# Reading a minibinder's interface with a nucleotidyl transferase domain

We start with a 90-residue minibinder that lays a short strand alongside a strand of its target and rests two helices on the neighboring surface. The target is a polymerase nucleotidyl transferase domain-containing protein from the TACK group of archaea. None of these binders has been made or tested; every structure and outcome is a prediction.

Here is the target: MELFRKATLLLRREGVLSIIFFGSRVIGKYKKDSDLDVLIIVRDEAKGLNFSESRIRFLKDTNIYLDTVIMTNTEFENNLALGTVLMGVSIAYCVTYDEINAYEKIENWSKEIRKYGAVLELPYGKFIVGRTIRKCKISFD

And here is the starting binder: MTEEEAKRAMIETIAEMSRKLREADIRYEPDIPYEDLTLEQLFEVFAAHYYLFITALAGPEYEDDVRRIREIYRVLKPAVERLLEEQARQ

A model of the two together, with the target as the first chain:
Amino acid sequence: MELFRKATLLLRREGVLSIIFFGSRVIGKYKKDSDLDVLIIVRDEAKGLNFSESRIRFLKDTNIYLDTVIMTNTEFENNLALGTVLMGVSIAYCVTYDEINAYEKIENWSKEIRKYGAVLELPYGKFIVGRTIRKCKISFD
Amino acid sequence: MTEEEAKRAMIETIAEMSRKLREADIRYEPDIPYEDLTLEQLFEVFAAHYYLFITALAGPEYEDDVRRIREIYRVLKPAVERLLEEQARQ
């Protein structure tokens, strides 16, 4: 949780709409030096935001790589329908900053996919996916 | 990088990601052979595998693979985008 707080404070800035942790550290299946995975949703006009300095600072402070996935709000909304990022993120996620109700959007998407089985329909094929979800919502102010 | 080279690299990388995703009970069923997809369509399939791969495979056993696949994507994405821009200008 302290890692999530530190990363959130380094990543928050004008243009960031939501910060969502996922992957091994949220699942609880990790090593001491495992990466910290984060999805960052930004405003469309902020798509050029650069998090390299924040990632370098996080590595220096923690010895942990901060692996970022950056999406604009439009990309996030489009991916609610396609679901490839959300399928991975929805396995286990923790929202620490949220201006766009991303927590409820991911939750609603997860419920819909389970209603029809664990199948992700894409234009040229489909993924068939096993189940698992862990979720939380925390605010750091 | 030529269109043929980019498609071959994407197909090979999709195959690797697909094998490892299957270890986590995630299986992809194509509707169309990859060779029959356009460059743009194949990139959509490649990106879908990539995003699922880097977000869904949890555990220390996948971290090296995830780093390597991220680097492959980082190189291929702009190469494919350049090719698509060249095609659009014709």

The binder's strand, R27 to E29, hydrogen-bonds to the target's backbone at Y124, K126 and I128. Binder residues D31, L37, Q41, E44 and V45 gather around target Y124. The binder's second helix sets Y51 against target V69 and V85, and L52 against target M87 and F127. Its third helix faces a polar patch that includes target S34, D35 and D67.

We compare each candidate with the best design so far, which we call the template.

## 1. L52H

We begin in the second helix with L52H, which is predicted to weaken binding sharply. The template's leucine lies against target M87 and F127, whereas the histidine version cannot be placed reliably on the target. A polar ring is probably a poor partner for those greasy side chains. We keep leucine.

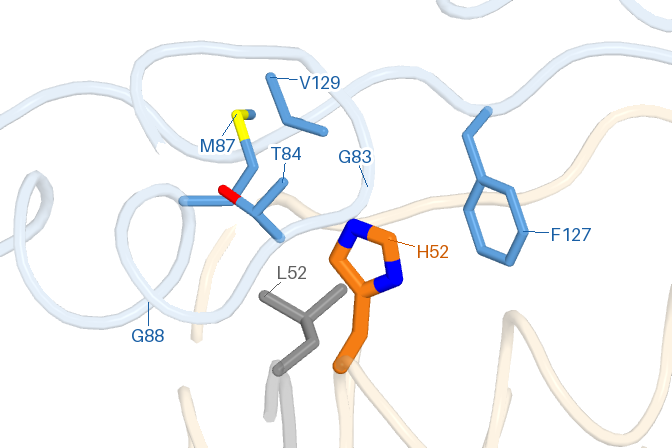
L52H, with the old side chain gray, the new one orange, and target residues including M87, F127 and V129 blue. In every panel, a dashed line is a polar contact in that particular model; the description keeps to bonds found in a majority of the models.

## 2. D31V, Y51Q, E63Y and R70K

With D31V, Y51Q, E63Y and R70K together, predicted binding is far weaker. In the template, D31 meets target Y124 and G125, Y51 covers target V69 and V85, E63 hydrogen-bonds to target S34, and R70 reaches the backbone of target T68. The candidate has no dependable bound arrangement, and with so many sites altered, we cannot blame any one edit.

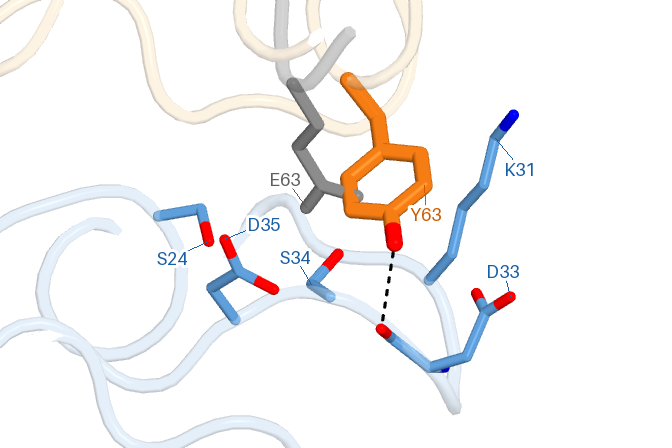
E63Y beside target K31, D33, S34 and D35.

## 3. A48G

Next comes A48G, and it is predicted to strengthen binding. The second-helix alanine rests on target T84, while glycine only grazes T84, M87 and F127. Elsewhere, binder I32 gains packing against target Y124 and binder E44 a hydrogen bond to it, although other contacts go, including binder T55 with target F22. Glycine usually costs a helix stability, but removing the methyl may let this one settle differently. This becomes our template.

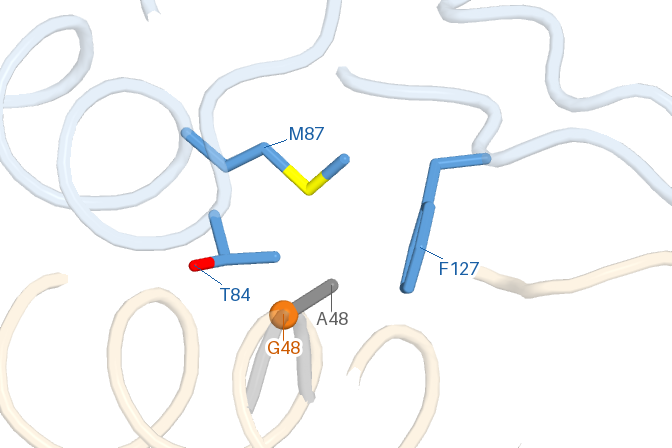
A48G near target T84, M87 and F127, with the old binder laid onto the new pose.

## 4. A47H, E63Y, D64E and R74A

Combining A47H, E63Y, D64E and R74A is predicted to destabilize the complex severely. Binder A47 and D64 hardly reach the target, but E63 hydrogen-bonds to target S34, and R74 forms salt bridges with target D35 and D67. Losing those polar interactions is a plausible cause, though we have no trustworthy model of the new complex to check. The template stands.

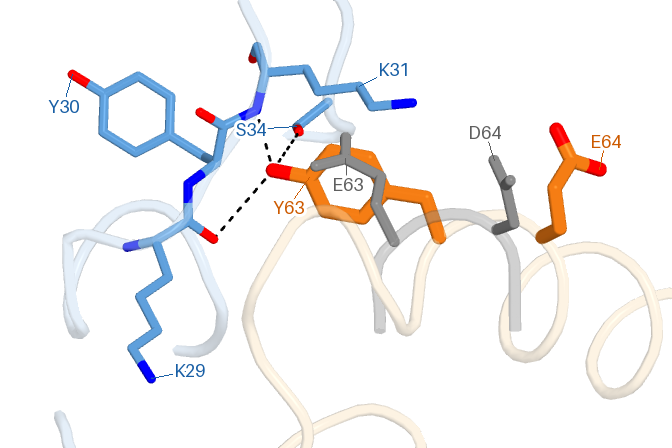
E63Y and D64E with target K29, Y30, K31 and S34.

## 5. R27L

On the binder's strand, R27L makes predicted binding much weaker. Arginine pairs its backbone with target I128 and leans against that residue. Leucine could in principle do both, yet the candidate finds no convincing position. The old contacts don't explain this, and we stay with arginine.

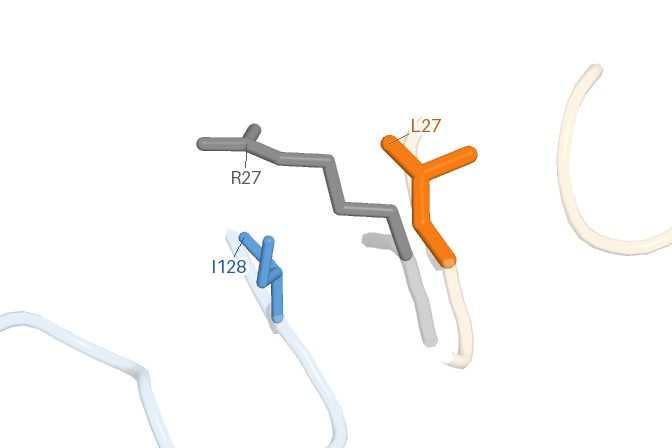
R27L next to target I128.

## 6. H49M

Back in the second helix, H49M is predicted to stabilize the complex. Histidine presses against target F127, and methionine only brushes it, while binder Y28 gains a hydrogen bond to the backbone of target G125. So the benefit may be indirect, with a flexible side chain giving the strand room to seat. We carry H49M forward alongside A48G.

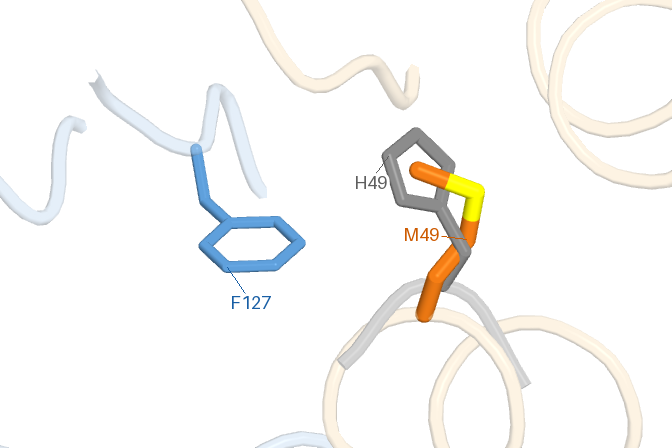
H49M beside target F127.

## 7. I26W

I26W, in the loop before the strand, leaves predicted binding about the same. Isoleucine touches target V129. Tryptophan also reaches target I91, G130 and I133, and hydrogen-bonds to the G130 backbone. However, binder Y28 loses its bond to target G125, and binder L52 its contact with target I91. Gains and losses may cancel, and we retain isoleucine.

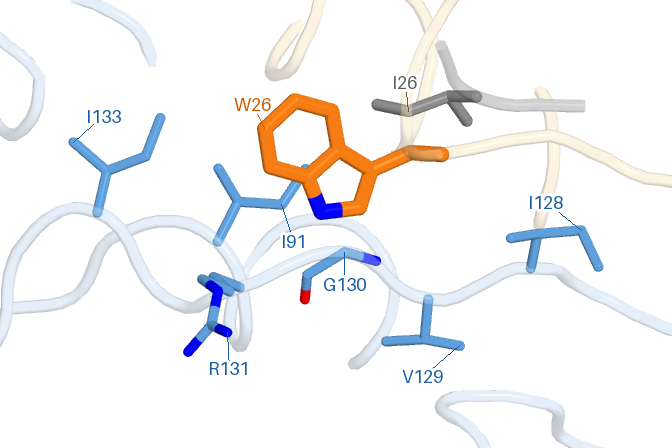
I26W among target I91, V129, G130 and I133.

## 8. I54V

Now take I54V: predicted binding is far weaker. This second-helix isoleucine just skims target F22, S24 and D37, and valine makes no lasting contact. Over on the strand, binder Y28 loses its bond to target G125, and binder E29 its salt bridge to target K126. Perhaps isoleucine's extra carbon helps position the binder as a whole. It stays.

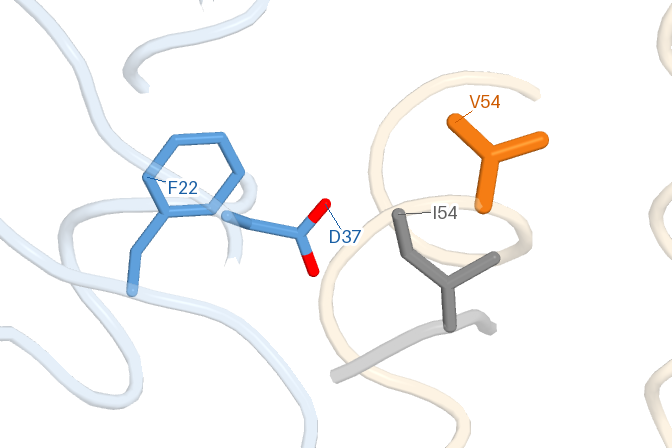
I54V with target F22 and D37.

## 9. M17L, A47E, L52F and T55S

The set M17L, A47E, L52F and T55S is predicted to weaken binding greatly. Binder position 17 remains off the interface, and position 47 shifts from target T84 to V85. Phenylalanine keeps leucine's partners and adds target G88. Serine hydrogen-bonds to that glycine's backbone but gives up threonine's contacts with target G23 and I91. Crowding at 52 or a charge beside the target's valine could be responsible, but neither is isolated. We adopt nothing from this candidate.

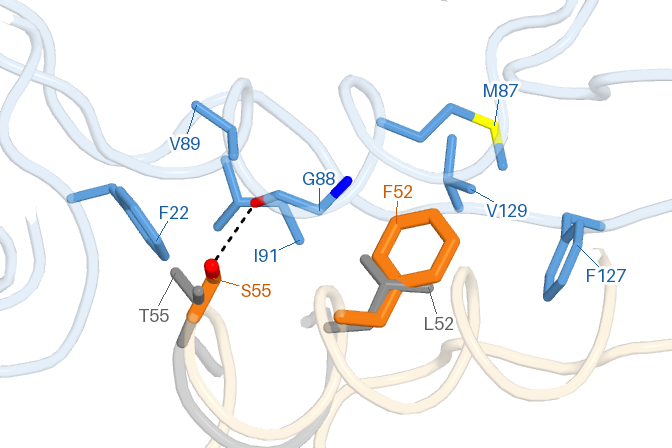
L52F and T55S amid target M87, G88, I91, F127 and V129.

## 10. D31N

With D31N, in the loop after the strand, predicted binding is essentially unchanged. Asparagine keeps the backbone hydrogen bond to target Y124 and the packing against Y124 and G125, while binder A58 slips away from target K29. The negative charge here seems dispensable. Our template remains as it is.

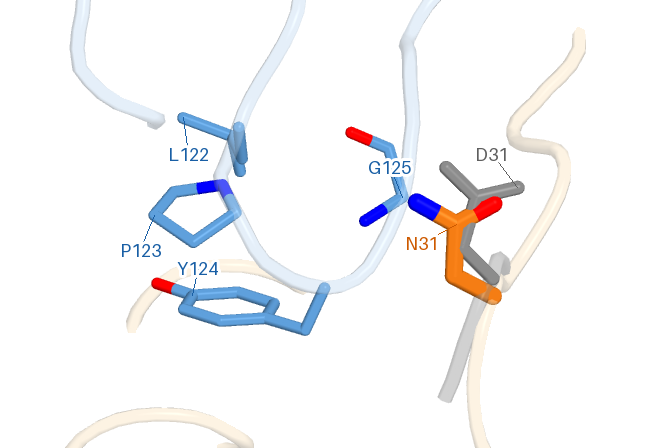
D31N alongside target L122, P123, Y124 and G125.

## 11. I26H, D31M, Y50N and A56Y

Together, I26H, D31M, Y50N and A56Y are predicted to destabilize the complex markedly. Beforehand, binder I26 contacts target V129, D31 meets target Y124 and G125, Y50 scarcely reaches target D67, and A56 has no regular partner on the target. Afterward, the binder's placement is too uncertain to read, so the cause remains open. We set these edits aside.

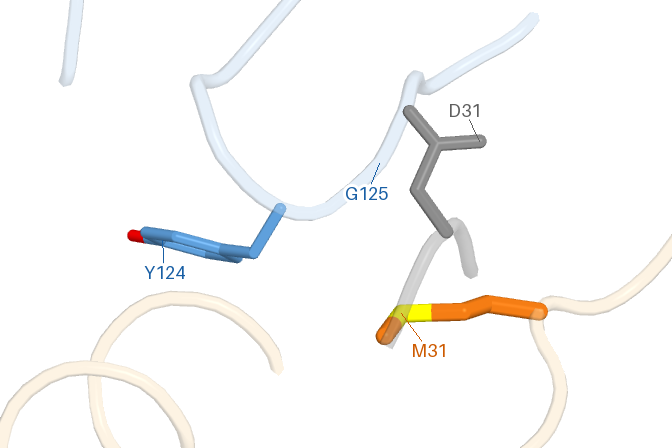
D31M near target Y124 and G125, with the variant laid onto the earlier design's pose.

## 12. A6V, D31Y, A47Q and T55S

For A6V, D31Y, A47Q and T55S, predicted binding is stronger. Tyrosine preserves aspartate's backbone bond to target Y124 and extends to target E121, adding packing and a hydrogen bond. Serine gives up threonine's contact with target G23, but hydrogen-bonds to the backbone of target G88 and still touches I91. Binder position 47 loosens its contact with target T84, and position 6 stays off the interface. The new hydrogen bonds may help, but this comparison cannot divide the credit. All four edits enter the template.

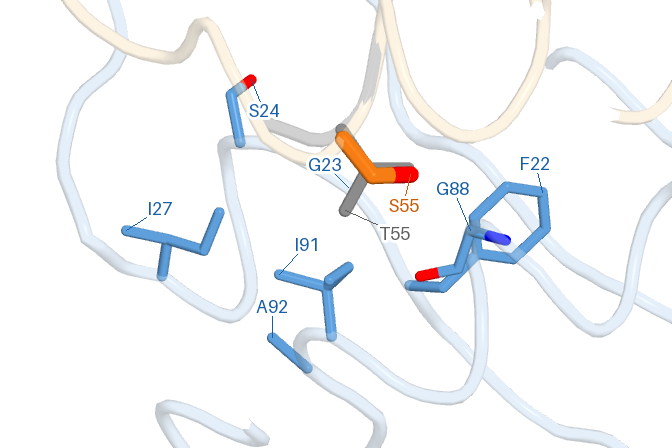
T55S with target F22, G23, G88 and I91.

## 13. L37F

L37F, in the loop before the second helix, is predicted to weaken binding substantially. Either side chain lies against target Y124. With phenylalanine, though, binder I26, Y28 and S55 lose contacts with target G130, G125 and I91, respectively. The larger ring may nudge the binder out of alignment, and we keep leucine.

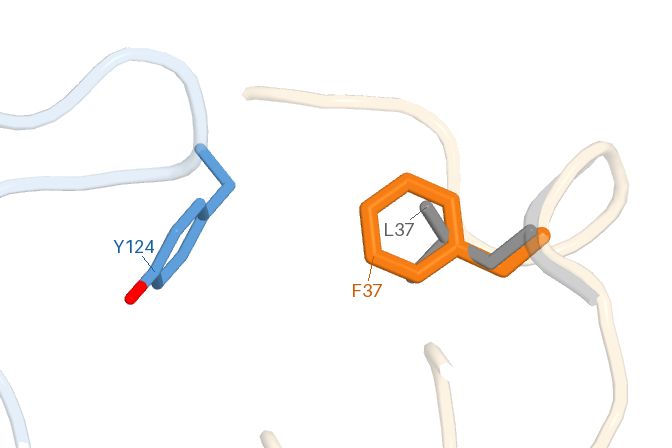
L37F beside target Y124, with the old binder laid onto the new pose.

## 14. Y31N

Returning to binder position 31, Y31N gives weaker predicted binding. Asparagine holds on to target Y124 and G125 but loses the packing and hydrogen bond with target E121. Recall that asparagine and aspartate behave alike here, which suggests that tyrosine's longer reach contributes to the gain in candidate 12. Tyrosine stays.

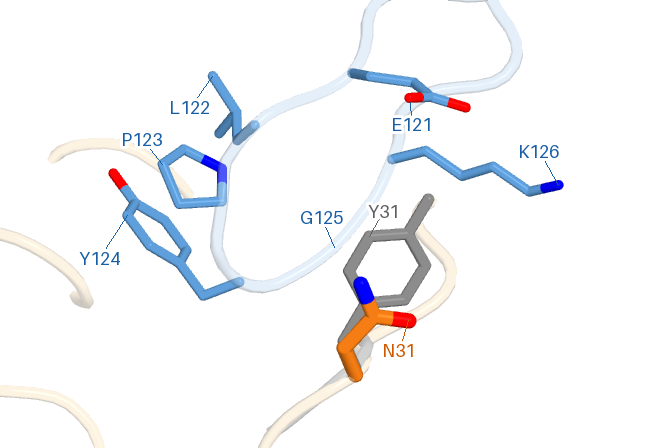
Y31N along the target segment from E121 to K126.

## 15. E29D

Shortening a strand residue with E29D is predicted to destabilize the complex greatly. Glutamate engages target K126 through backbone pairing, packing and a salt bridge; aspartate makes only glancing contact with K126 and I128. Binder R27 and Y28 also lose hydrogen bonds to target I128 and Y124. Aspartate has the same charge, but its shorter reach and poorer fit to strands probably loosen the pairing. We retain glutamate.

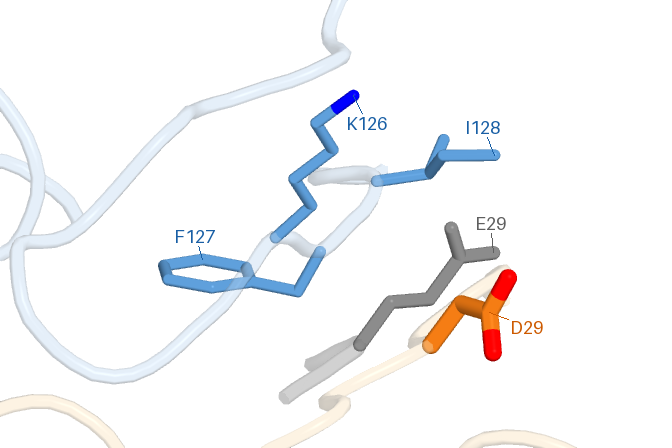
E29D opposite target K126, F127 and I128.

## 16. I32W

Predicted binding is much weaker with the loop edit I32W. Tryptophan contacts target Y124, as isoleucine does, but binder R27 and Y28 lose their hydrogen bonds to target I128 and Y124, and binder I26 leaves target G130. Extra bulk here may pry the strand away. The template is unchanged.

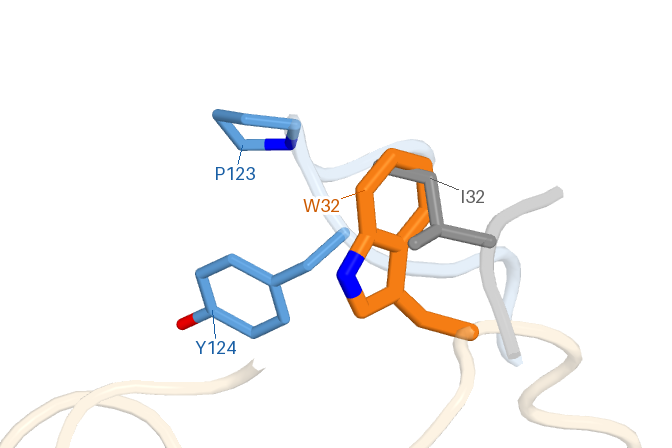
I32W by target P123 and Y124.

## 17. R74N

In the third helix, R74N is predicted to weaken binding. Arginine forms salt bridges with target D35 and D67 and rests against target Y65, while asparagine keeps no consistent contact. A short, neutral side chain presumably cannot serve this acidic patch, so arginine remains.

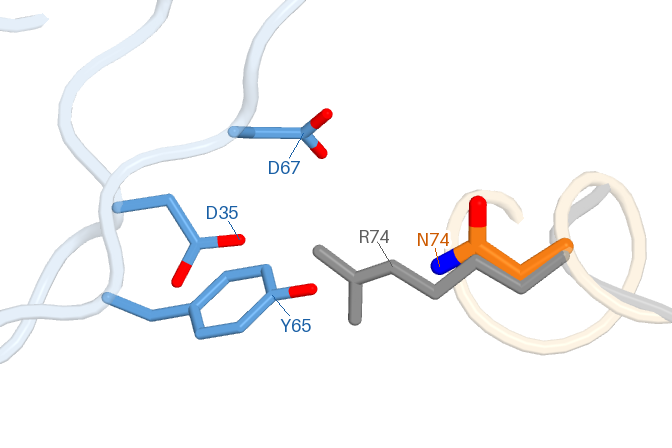
R74N facing target D35, Y65 and D67.

## What this target wants from a binder

Our best design is candidate 12, carrying A6V, D31Y, A47Q, A48G, H49M and T55S. Its predicted binding is far stronger than the starting design's, and its interface is modelled with confidence.

Here is its sequence: MTEEEVKRAMIETIAEMSRKLREADIRYEPYIPYEDLTLEQLFEVFQGMYYLFISALAGPEYEDDVRRIREIYRVLKPAVERLLEEQARQ

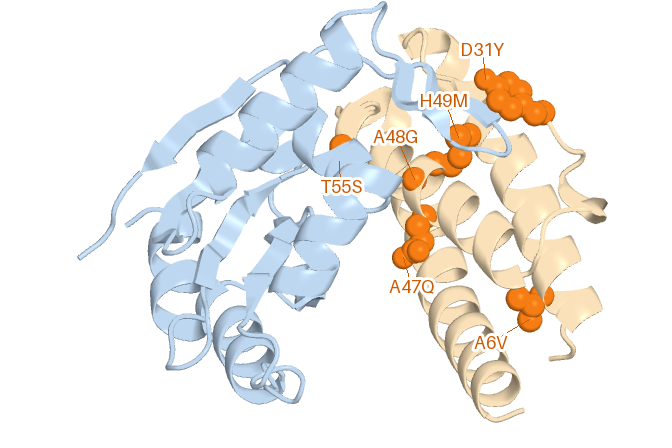
The whole final complex, with the target pale blue, the binder pale orange, and side chains that differ from the start as orange spheres.

Above all, the predictions favor a binder strand paired with the target's Y124 to I128 segment, with arginine at binder position 27, tyrosine at 28, and a glutamate at 29 that reaches target K126. Just beyond it, they favor tyrosine at 31, extending to target E121, and moderate aliphatic side chains at 32 and 37 around target Y124.

In the binder's second helix, they prefer glycine at 48, methionine at 49, isoleucine at 54, and leucine at 52 against target M87 and F127. Binder Y51 covers nearby hydrophobic surface and S55 bonds to target G88, though neither is tested alone. In the third helix, long, positive side chains suit the acidic patch: binder R70 and R74 both pair with target D35 and D67, with the direct evidence coming from position 74.

The predictions argue against a polar ring at binder position 52, large aromatics at 32 or 37, leucine at 27, and shorter side chains at 29, 54 or 74. Several unfavorable edits cost hydrogen bonds along the binder's strand even when made elsewhere, so check that pairing wherever you edit.